Biochemist: An arginine stands out from a long loop at the binding site of our target, a DUF2703 domain-containing protein. Facing it is a 79-residue minibinder.

The target sequence is: MEITFLYFEDCPSHEEALDRLREVLQEEGIESSIEMIRVETVEQAQDHCFVGSPTILVDGQDIISPSAGTRYGLACRVYALEDGRISPLPSREMIRRALRSALDHAHE

The starting binder is: SAAILLMVLALLLTYRYYGRVIQEYLVTKKEAREFIRLAKRELRRLFKDRSNIRMRFRVRRVGGLVRFRARIWRKGDAQ

Folding the sequences together gives this model.
Amino acid sequence: MEITFLYFEDCPSHEEALDRLREVLQEEGIESSIEMIRVETVEQAQDHCFVGSPTILVDGQDIISPSAGTRYGLACRVYALEDGRISPLPSREMIRRALRSALDHAHE
Amino acid sequence: SAAILLMVLALLLTYRYYGRVIQEYLVTKKEAREFIRLAKRELRRLFKDRSNIRMRFRVRRVGGLVRFRARIWRKGDAQ
């Protein structure tokens, strides 16, 4: 399992998001390292298909598919929660589901 | 366009949480103008008291595109 954390330093949510990712990994008993990618330029954002900070990839797949037509750039990202609220952080459940899905595909 | 509106909402809704947001894109001049128009419209719709909100845009040509930066912050907060 490969976990990648992409962030833009000027979006303040990335520290809390990383803490949340680490806590969920521990809860699930997953001992994967996290590849950290600091996105600093719009050119790098294009190279990484970066839609905004934070972005979490599990085996190269975004934990939440970006909306169609989303542009790449140095941006803060928002996540639509199931209750209709908009959050600058992915929920623990979004992270947990993505990690569990990747474990299920690894055993196929 | 829906893509430009999503970029505007990311700016404004993140500002609601943290009080300071910077975004930068490489887009067409037309797209930058659309962003500015929508950002002003959506700011008025989403925030009733705007007296302490500052929003600024910068546009720089890069070949056939523009480097477009949007900043929003609370007046009196650190710059």

How do they meet?

Structural biologist: That arginine is target Arg71, and it forms a salt bridge with the binder's second helix. The binder's first helix lies across target Pro12, Cys76 and Pro88, while its first strand makes a backbone hydrogen bond from Glu24 to target Leu74. All structures and outcomes here come from a model's assessment of the predicted interface, and none is confirmed by experiment. Each round modifies the incumbent, the best design so far, and is judged against it.

Biochemist: The first round takes binder Tyr25 to Gly and Leu26 to His. What do the originals touch, and what happens?

Structural biologist: In the first strand, Tyr25 rests against target Arg71, Gly73 and Ala75, and Leu26 grazes target Val42 and Gln46. Predicted affinity falls sharply, and no reliable bound arrangement emerges. Glycine removes the ring and may loosen the strand, but the histidine could also contribute.

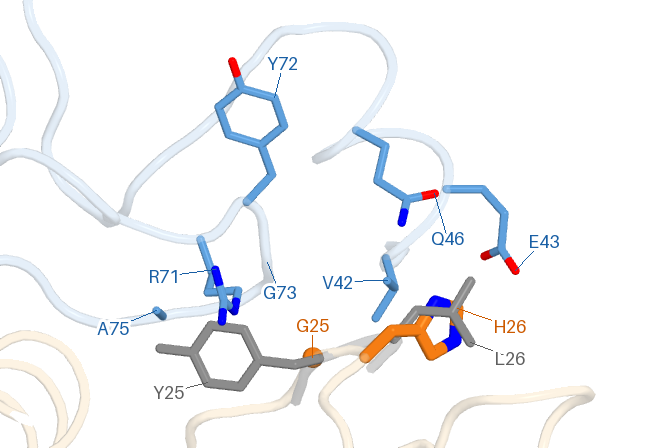
Tyr25 to Gly and Leu26 to His near target Val42, Gln46 and Arg71, with old side chains gray, new ones orange and target residues blue. Each close-up shows one of several predicted models, with close polar atoms joined by dashes; the text counts only contacts that most of the models share.

Biochemist: What about Tyr17 to Val, where the first helix meets target Pro88?

Structural biologist: Predicted affinity is about the same. Valine still reaches Pro88, so a smaller hydrophobic group seems sufficient. A tie leaves the incumbent in place.

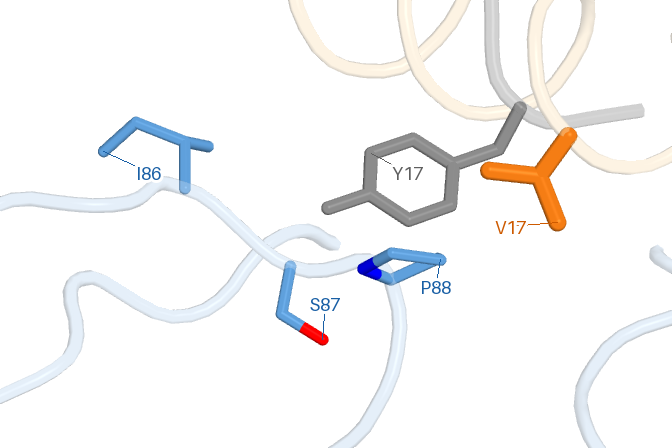
Tyr17 to Val beside target Ile86, Ser87 and Pro88.

Biochemist: And Arg20 to His? That first-strand arginine just brushes target Asp10.

Structural biologist: Predicted affinity holds steady. Histidine brushes target Pro12 instead, apparently trading one marginal contact for another.

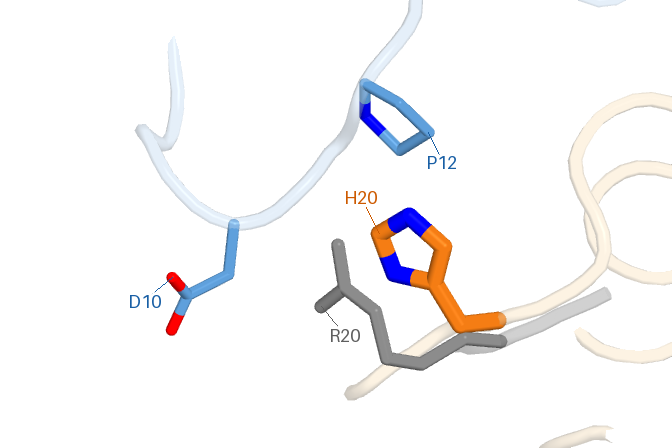
Arg20 to His with target Asp10 and Pro12.

Biochemist: Next door, binder Val21 sits against target Cys76. How does Val21 to Ala fare?

Structural biologist: It is expected to be a stronger binder and becomes the incumbent. Alanine hardly reaches Cys76, but binder Arg20 now settles against target Pro12, and binder Ile22 against target Phe8. The smaller side chain probably lets its neighbors approach the target.

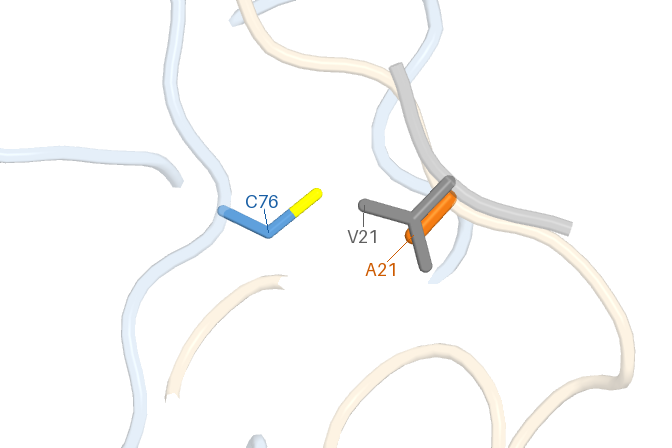
Val21 to Ala beside target Cys76.

Biochemist: What does Leu6 to Phe do, where the first helix skims target Ser67?

Structural biologist: Predicted affinity is essentially unchanged. Phenylalanine finds no lasting contact, which suggests a peripheral position.

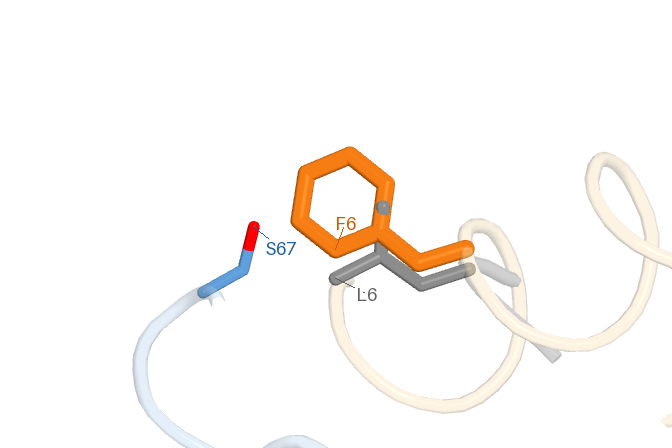
Leu6 to Phe near target Ser67.

Biochemist: In the first strand, Gln23 lies against target Ala75. What follows from Gln23 to Arg?

Structural biologist: Predicted affinity is much lower. Arginine keeps the Ala75 contact and hydrogen bonds to the backbone of target Cys76, so the contacts don't explain the loss. One possibility is that a positive charge is costly to bury here.

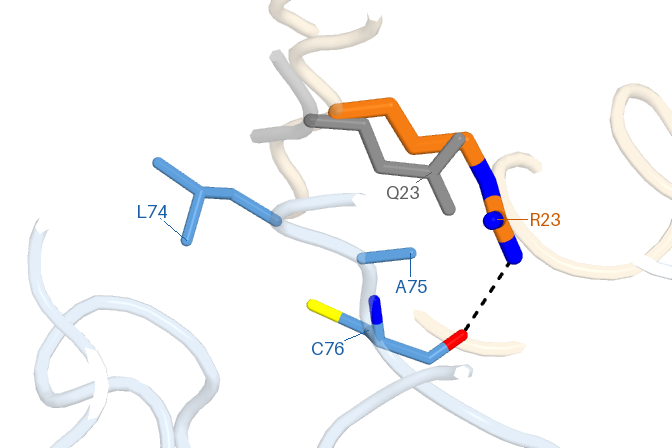
Gln23 to Arg with target Leu74, Ala75 and Cys76.

Biochemist: Farther along that strand, Val27 lightly touches target Arg71. What about Val27 to Phe?

Structural biologist: Predicted affinity stays level. The ring lies against Arg71, and binder Met7 picks up target Thr70, but the added contact brings no evident benefit.

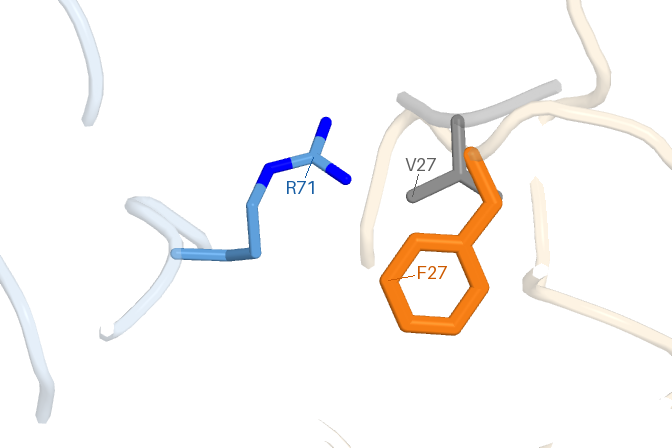
Val27 to Phe beside target Arg71.

Biochemist: This round combines Glu31 to Lys with Arg67 to Asn. What are those residues doing?

Structural biologist: Both make salt bridges: Glu31, in the second helix, with target Arg71, and Arg67, in the third strand, with target Glu43. The variant is expected to be a far weaker binder and cannot be placed confidently on the target. Lysine likely repels Arg71, and asparagine has no charge to offer Glu43, though their effects can't be separated.

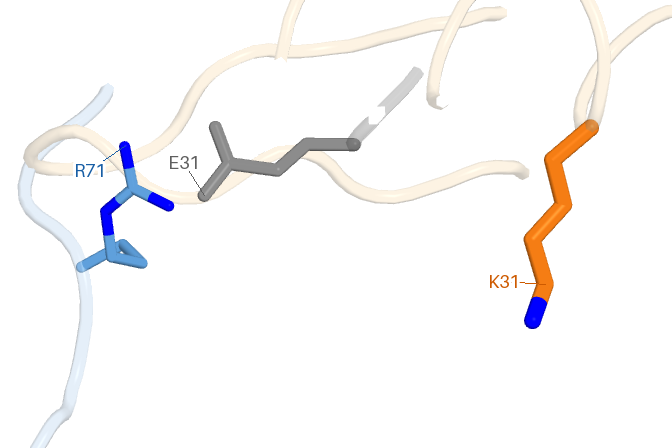
Glu31 to Lys near target Arg71, with the variant laid onto the earlier design's pose.

Biochemist: Back at the binder position facing target Ala75, how does Gln23 to Ile do?

Structural biologist: Predicted affinity is comparable to the incumbent's, and isoleucine keeps that contact. Since a polar and a hydrophobic residue both serve, arginine's trouble may be its charge or length. Gln23 stays.

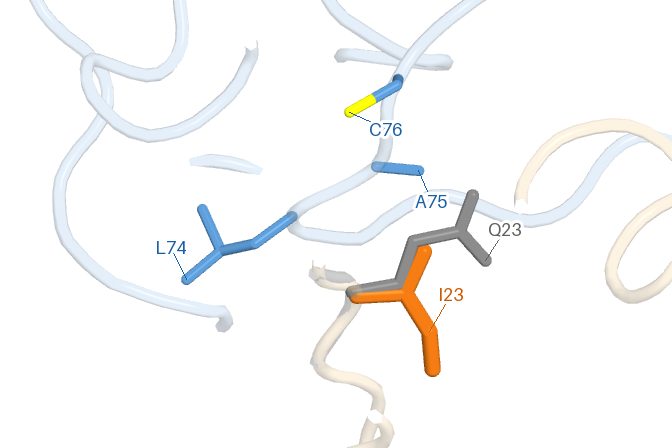
Gln23 to Ile with target Leu74, Ala75 and Cys76.

Biochemist: And Glu31 to Trp, at the salt bridge with target Arg71?

Structural biologist: Predicted affinity falls steeply, with no dependable model of the complex. This single substitution shows that position 31 matters in the predictions. Losing the charge pair is a likely cause, though the bulky indole may add to it.

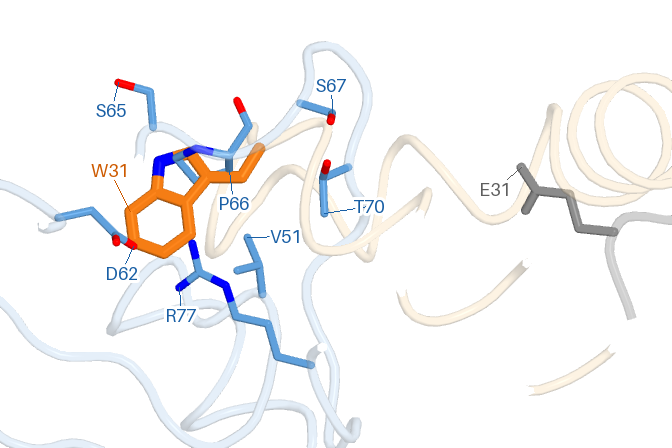
Glu31 to Trp laid onto the earlier design's pose, with target residues including Ser67, Thr70 and Arg77.

Biochemist: Binder Ile22, in the first strand, contacts target Phe8 and Asp10. What comes of Ile22 to Thr?

Structural biologist: Predicted affinity rises, and Thr22 joins Ala21 in the incumbent. Threonine touches the same residues, so the reason is uncertain. It keeps the branched shape that suits a strand, and its hydroxyl may be a better neighbor for the aspartate.

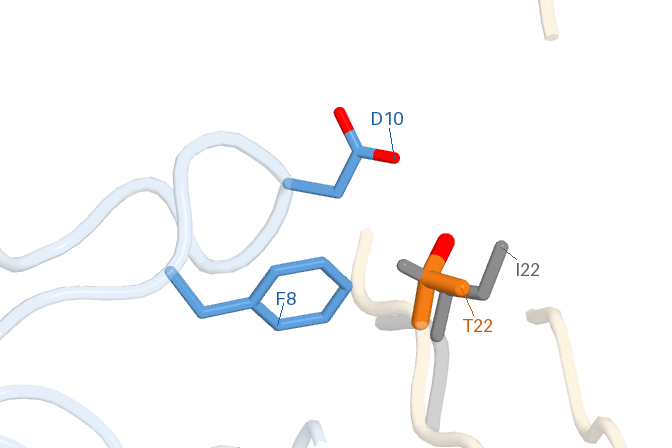
Ile22 to Thr beside target Phe8 and Asp10.

Biochemist: What about Tyr18 to Phe together with Arg20 to Gln?

Structural biologist: Tyr18, in the first helix, nestles against target Pro12, Ser13 and Pro88 and hydrogen bonds to target Glu16, while Arg20 leans on the same Pro12. Predicted affinity is far lower. Phenylalanine keeps the ring contacts without the hydrogen bond, and glutamine only grazes Pro12. Either loss, or both, could be responsible.

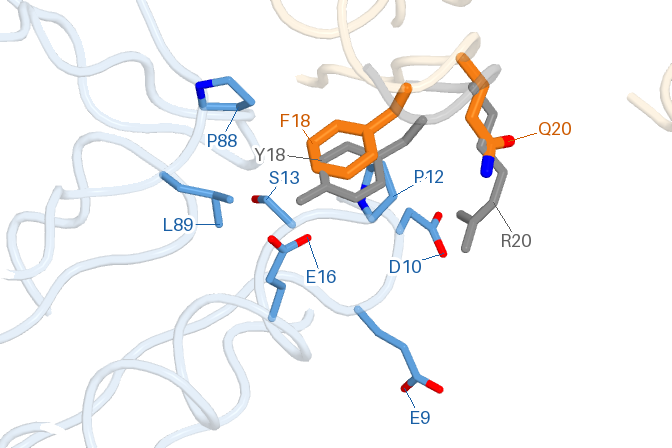
Tyr18 to Phe and Arg20 to Gln near target Pro12, Ser13, Glu16 and Pro88.

Biochemist: With those same tyrosine contacts at stake, how does Tyr18 to Ile fare alone?

Structural biologist: It is expected to be a weaker binder. Isoleucine retains target Pro12 and Pro88 but not Ser13 or Glu16. Elsewhere, binder Thr14 leaves target Pro12, binder Thr22 leaves target Phe8, and binder Gln23 loses a hydrogen bond to the target Cys76 backbone, which suggests the binder sits differently.

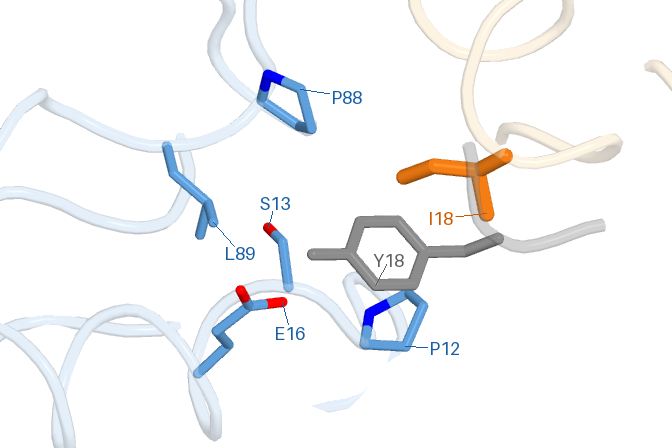
Tyr18 to Ile with target Pro12, Ser13, Glu16 and Pro88.

Biochemist: And a polar residue in that spot, Tyr18 to Gln?

Structural biologist: Predicted affinity falls here too. Glutamine likewise keeps only the target prolines, and the binder again loses the Thr14 contact and the Gln23 hydrogen bond. Binder Tyr17 takes over from Leu13 against target Ile86, perhaps reflecting a shift of the helix.

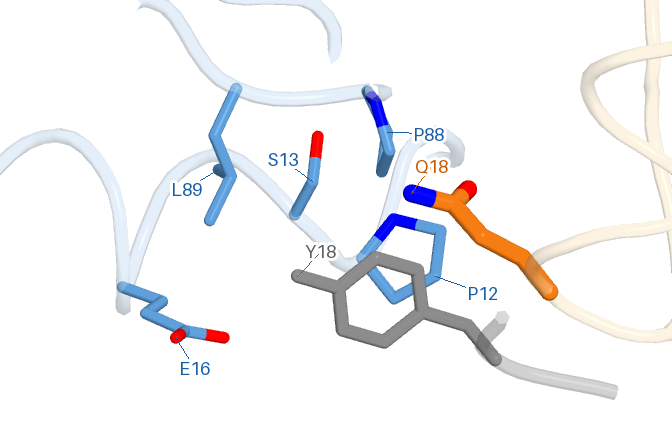
Tyr18 to Gln with target Pro12, Ser13, Glu16 and Pro88.

Biochemist: Now Ala21 to Tyr with Thr22 to Glu. The alanine skims target Asp10 and Cys76, and the threonine meets target Phe8 and Asp10.

Structural biologist: Predicted affinity is lower. Tyrosine lies against target Ala75 and Cys76 and hydrogen bonds to the latter's backbone, while glutamate scarcely reaches target Phe8 and Leu74. The binder gains contacts at target Gly69 and Arg71 but loses some at Pro12, along with the bond to Glu16. Bulk at 21 may tilt the binder, or the new acid may be repelled by target Asp10.

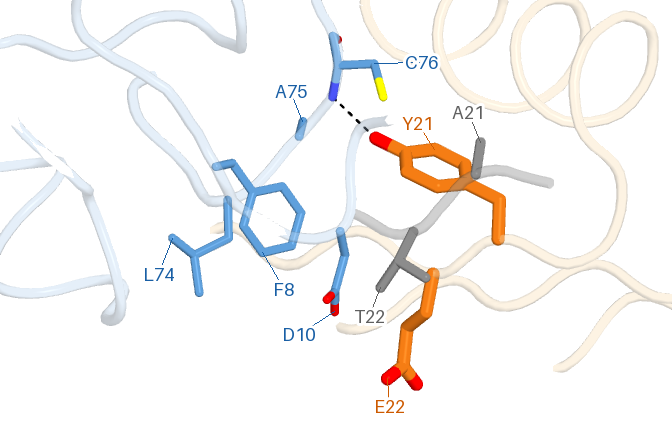
Ala21 to Tyr and Thr22 to Glu among target Phe8, Asp10, Leu74, Ala75 and Cys76.

Biochemist: What of Leu26 to Met with Val27 to Glu? The leucine brushes target Val42 and Gln46, and the valine brushes target Arg71.

Structural biologist: That is expected to be a much weaker binder, and its placement becomes uncertain. Such light contacts don't account for so large a loss. Glutamate may suit the strand less well than valine, or disturb the nearby salt bridge, but methionine can't be excluded.

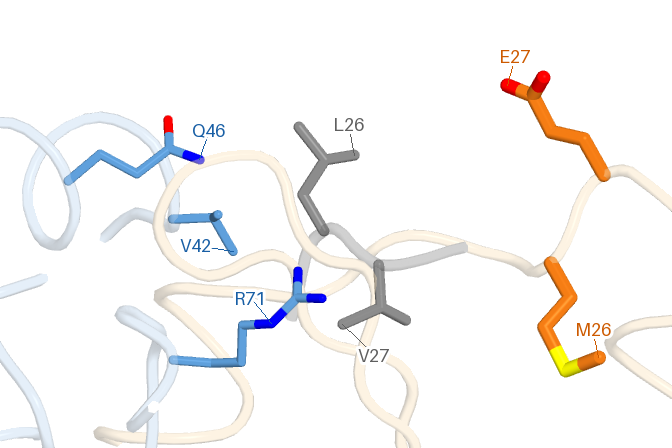
Leu26 to Met and Val27 to Glu laid onto the earlier design's pose, with target Val42, Gln46 and Arg71.

Biochemist: Binder Tyr18 still touches target Pro12, Ser13, Glu16 and Pro88. What happens with Tyr18 to Glu?

Structural biologist: Predicted affinity is roughly unchanged, so tyrosine stays. Glutamate keeps only target Pro12, and binder Thr14, Thr22 and Gln23 lose the same contacts as with isoleucine. The contacts don't explain why glutamate is tolerated, so those losses alone can't explain the isoleucine and glutamine results either.

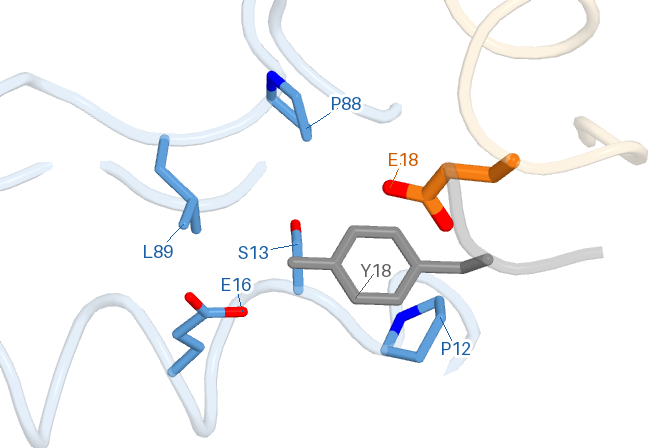
Tyr18 to Glu with target Pro12, Ser13, Glu16 and Pro88.

Biochemist: How about Lys48 to Arg, in a binder loop, with Leu65 to Lys, in the third strand? Neither original has a stable contact with the target.

Structural biologist: Predicted affinity stays about where it is. The replacements make none either, which is probably why they matter so little.

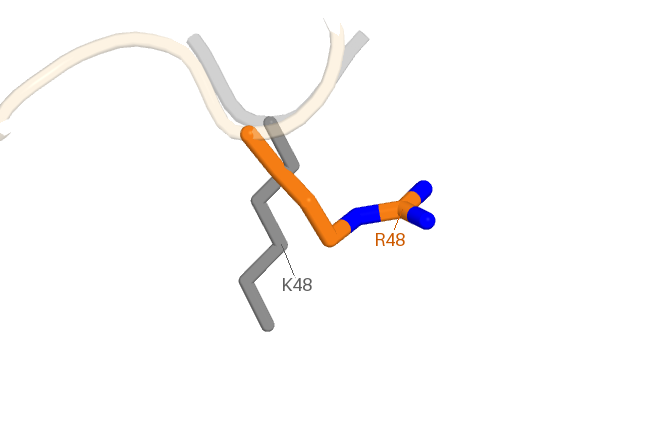
Lys48 to Arg, with no target residue close enough to be drawn.

Biochemist: And Glu31 to Asp with Leu43 to Ala, both in the second helix? The glutamate pairs with target Arg71, and the leucine has no regular partner on the target.

Structural biologist: Predicted affinity is higher, and both substitutions are carried forward. Aspartate keeps the salt bridge, while binder Ala3, Ala10 and Val27 settle against target Gly69, Arg77 and Arg71, respectively. The shorter acid may draw the binder toward that loop, although an indirect effect of Ala43 is also possible.

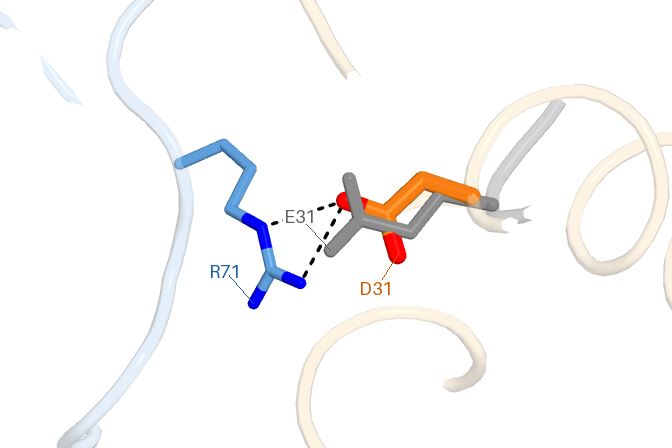
Glu31 to Asp beside target Arg71.

Biochemist: Which design ranks highest overall?

Structural biologist: That one, carrying Val21 to Ala, Ile22 to Thr, Glu31 to Asp and Leu43 to Ala. It is expected to be a far stronger binder than the start, and its interface is predicted with confidence.

Its sequence is: SAAILLMVLALLLTYRYYGRATQEYLVTKKDAREFIRLAKREARRLFKDRSNIRMRFRVRRVGGLVRFRARIWRKGDAQ

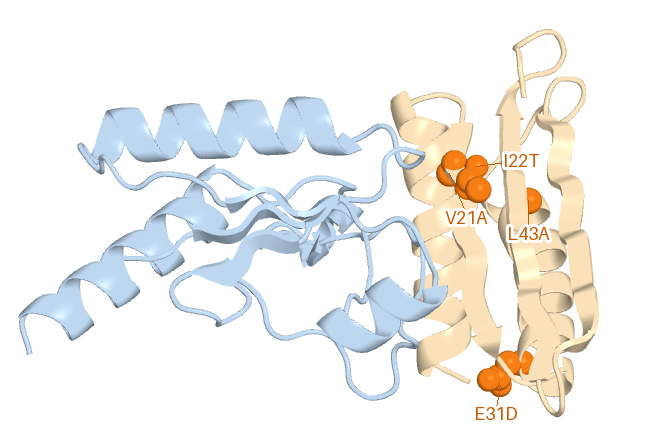
The whole final complex, with the target pale blue, the binder pale orange and side chains that differ from the start as orange spheres.

Biochemist: So what does this target want from a binder?

Structural biologist: The predictions favor an acid at binder position 31 to pair with target Arg71, with binder Met7, Tyr25 and Val27 gathered around that arginine. The best design also keeps the backbone bond from Glu24 to target Leu74 and the salt bridge from Arg67 to target Glu43, though neither is tested alone.

Along the first strand, they favor a small residue at 21, threonine over isoleucine at 22, and an uncharged side chain at 23. In the first helix, tyrosine or valine at 17 can cover target Pro88. Tyrosine at 18 is a sound choice beside target Pro12 and Glu16, with glutamate an unexplained equal.

They disfavor arginine at 23, tryptophan at 31, and isoleucine or glutamine at 18. The paired substitutions at 25 and 26, 26 and 27, 18 and 20, 21 and 22, and 31 and 67 are also ones to avoid, with the blame unresolved within each pair. Extra contacts alone are a poor guide: every rise in predicted affinity here comes with smaller side chains and keeps an acid at position 31.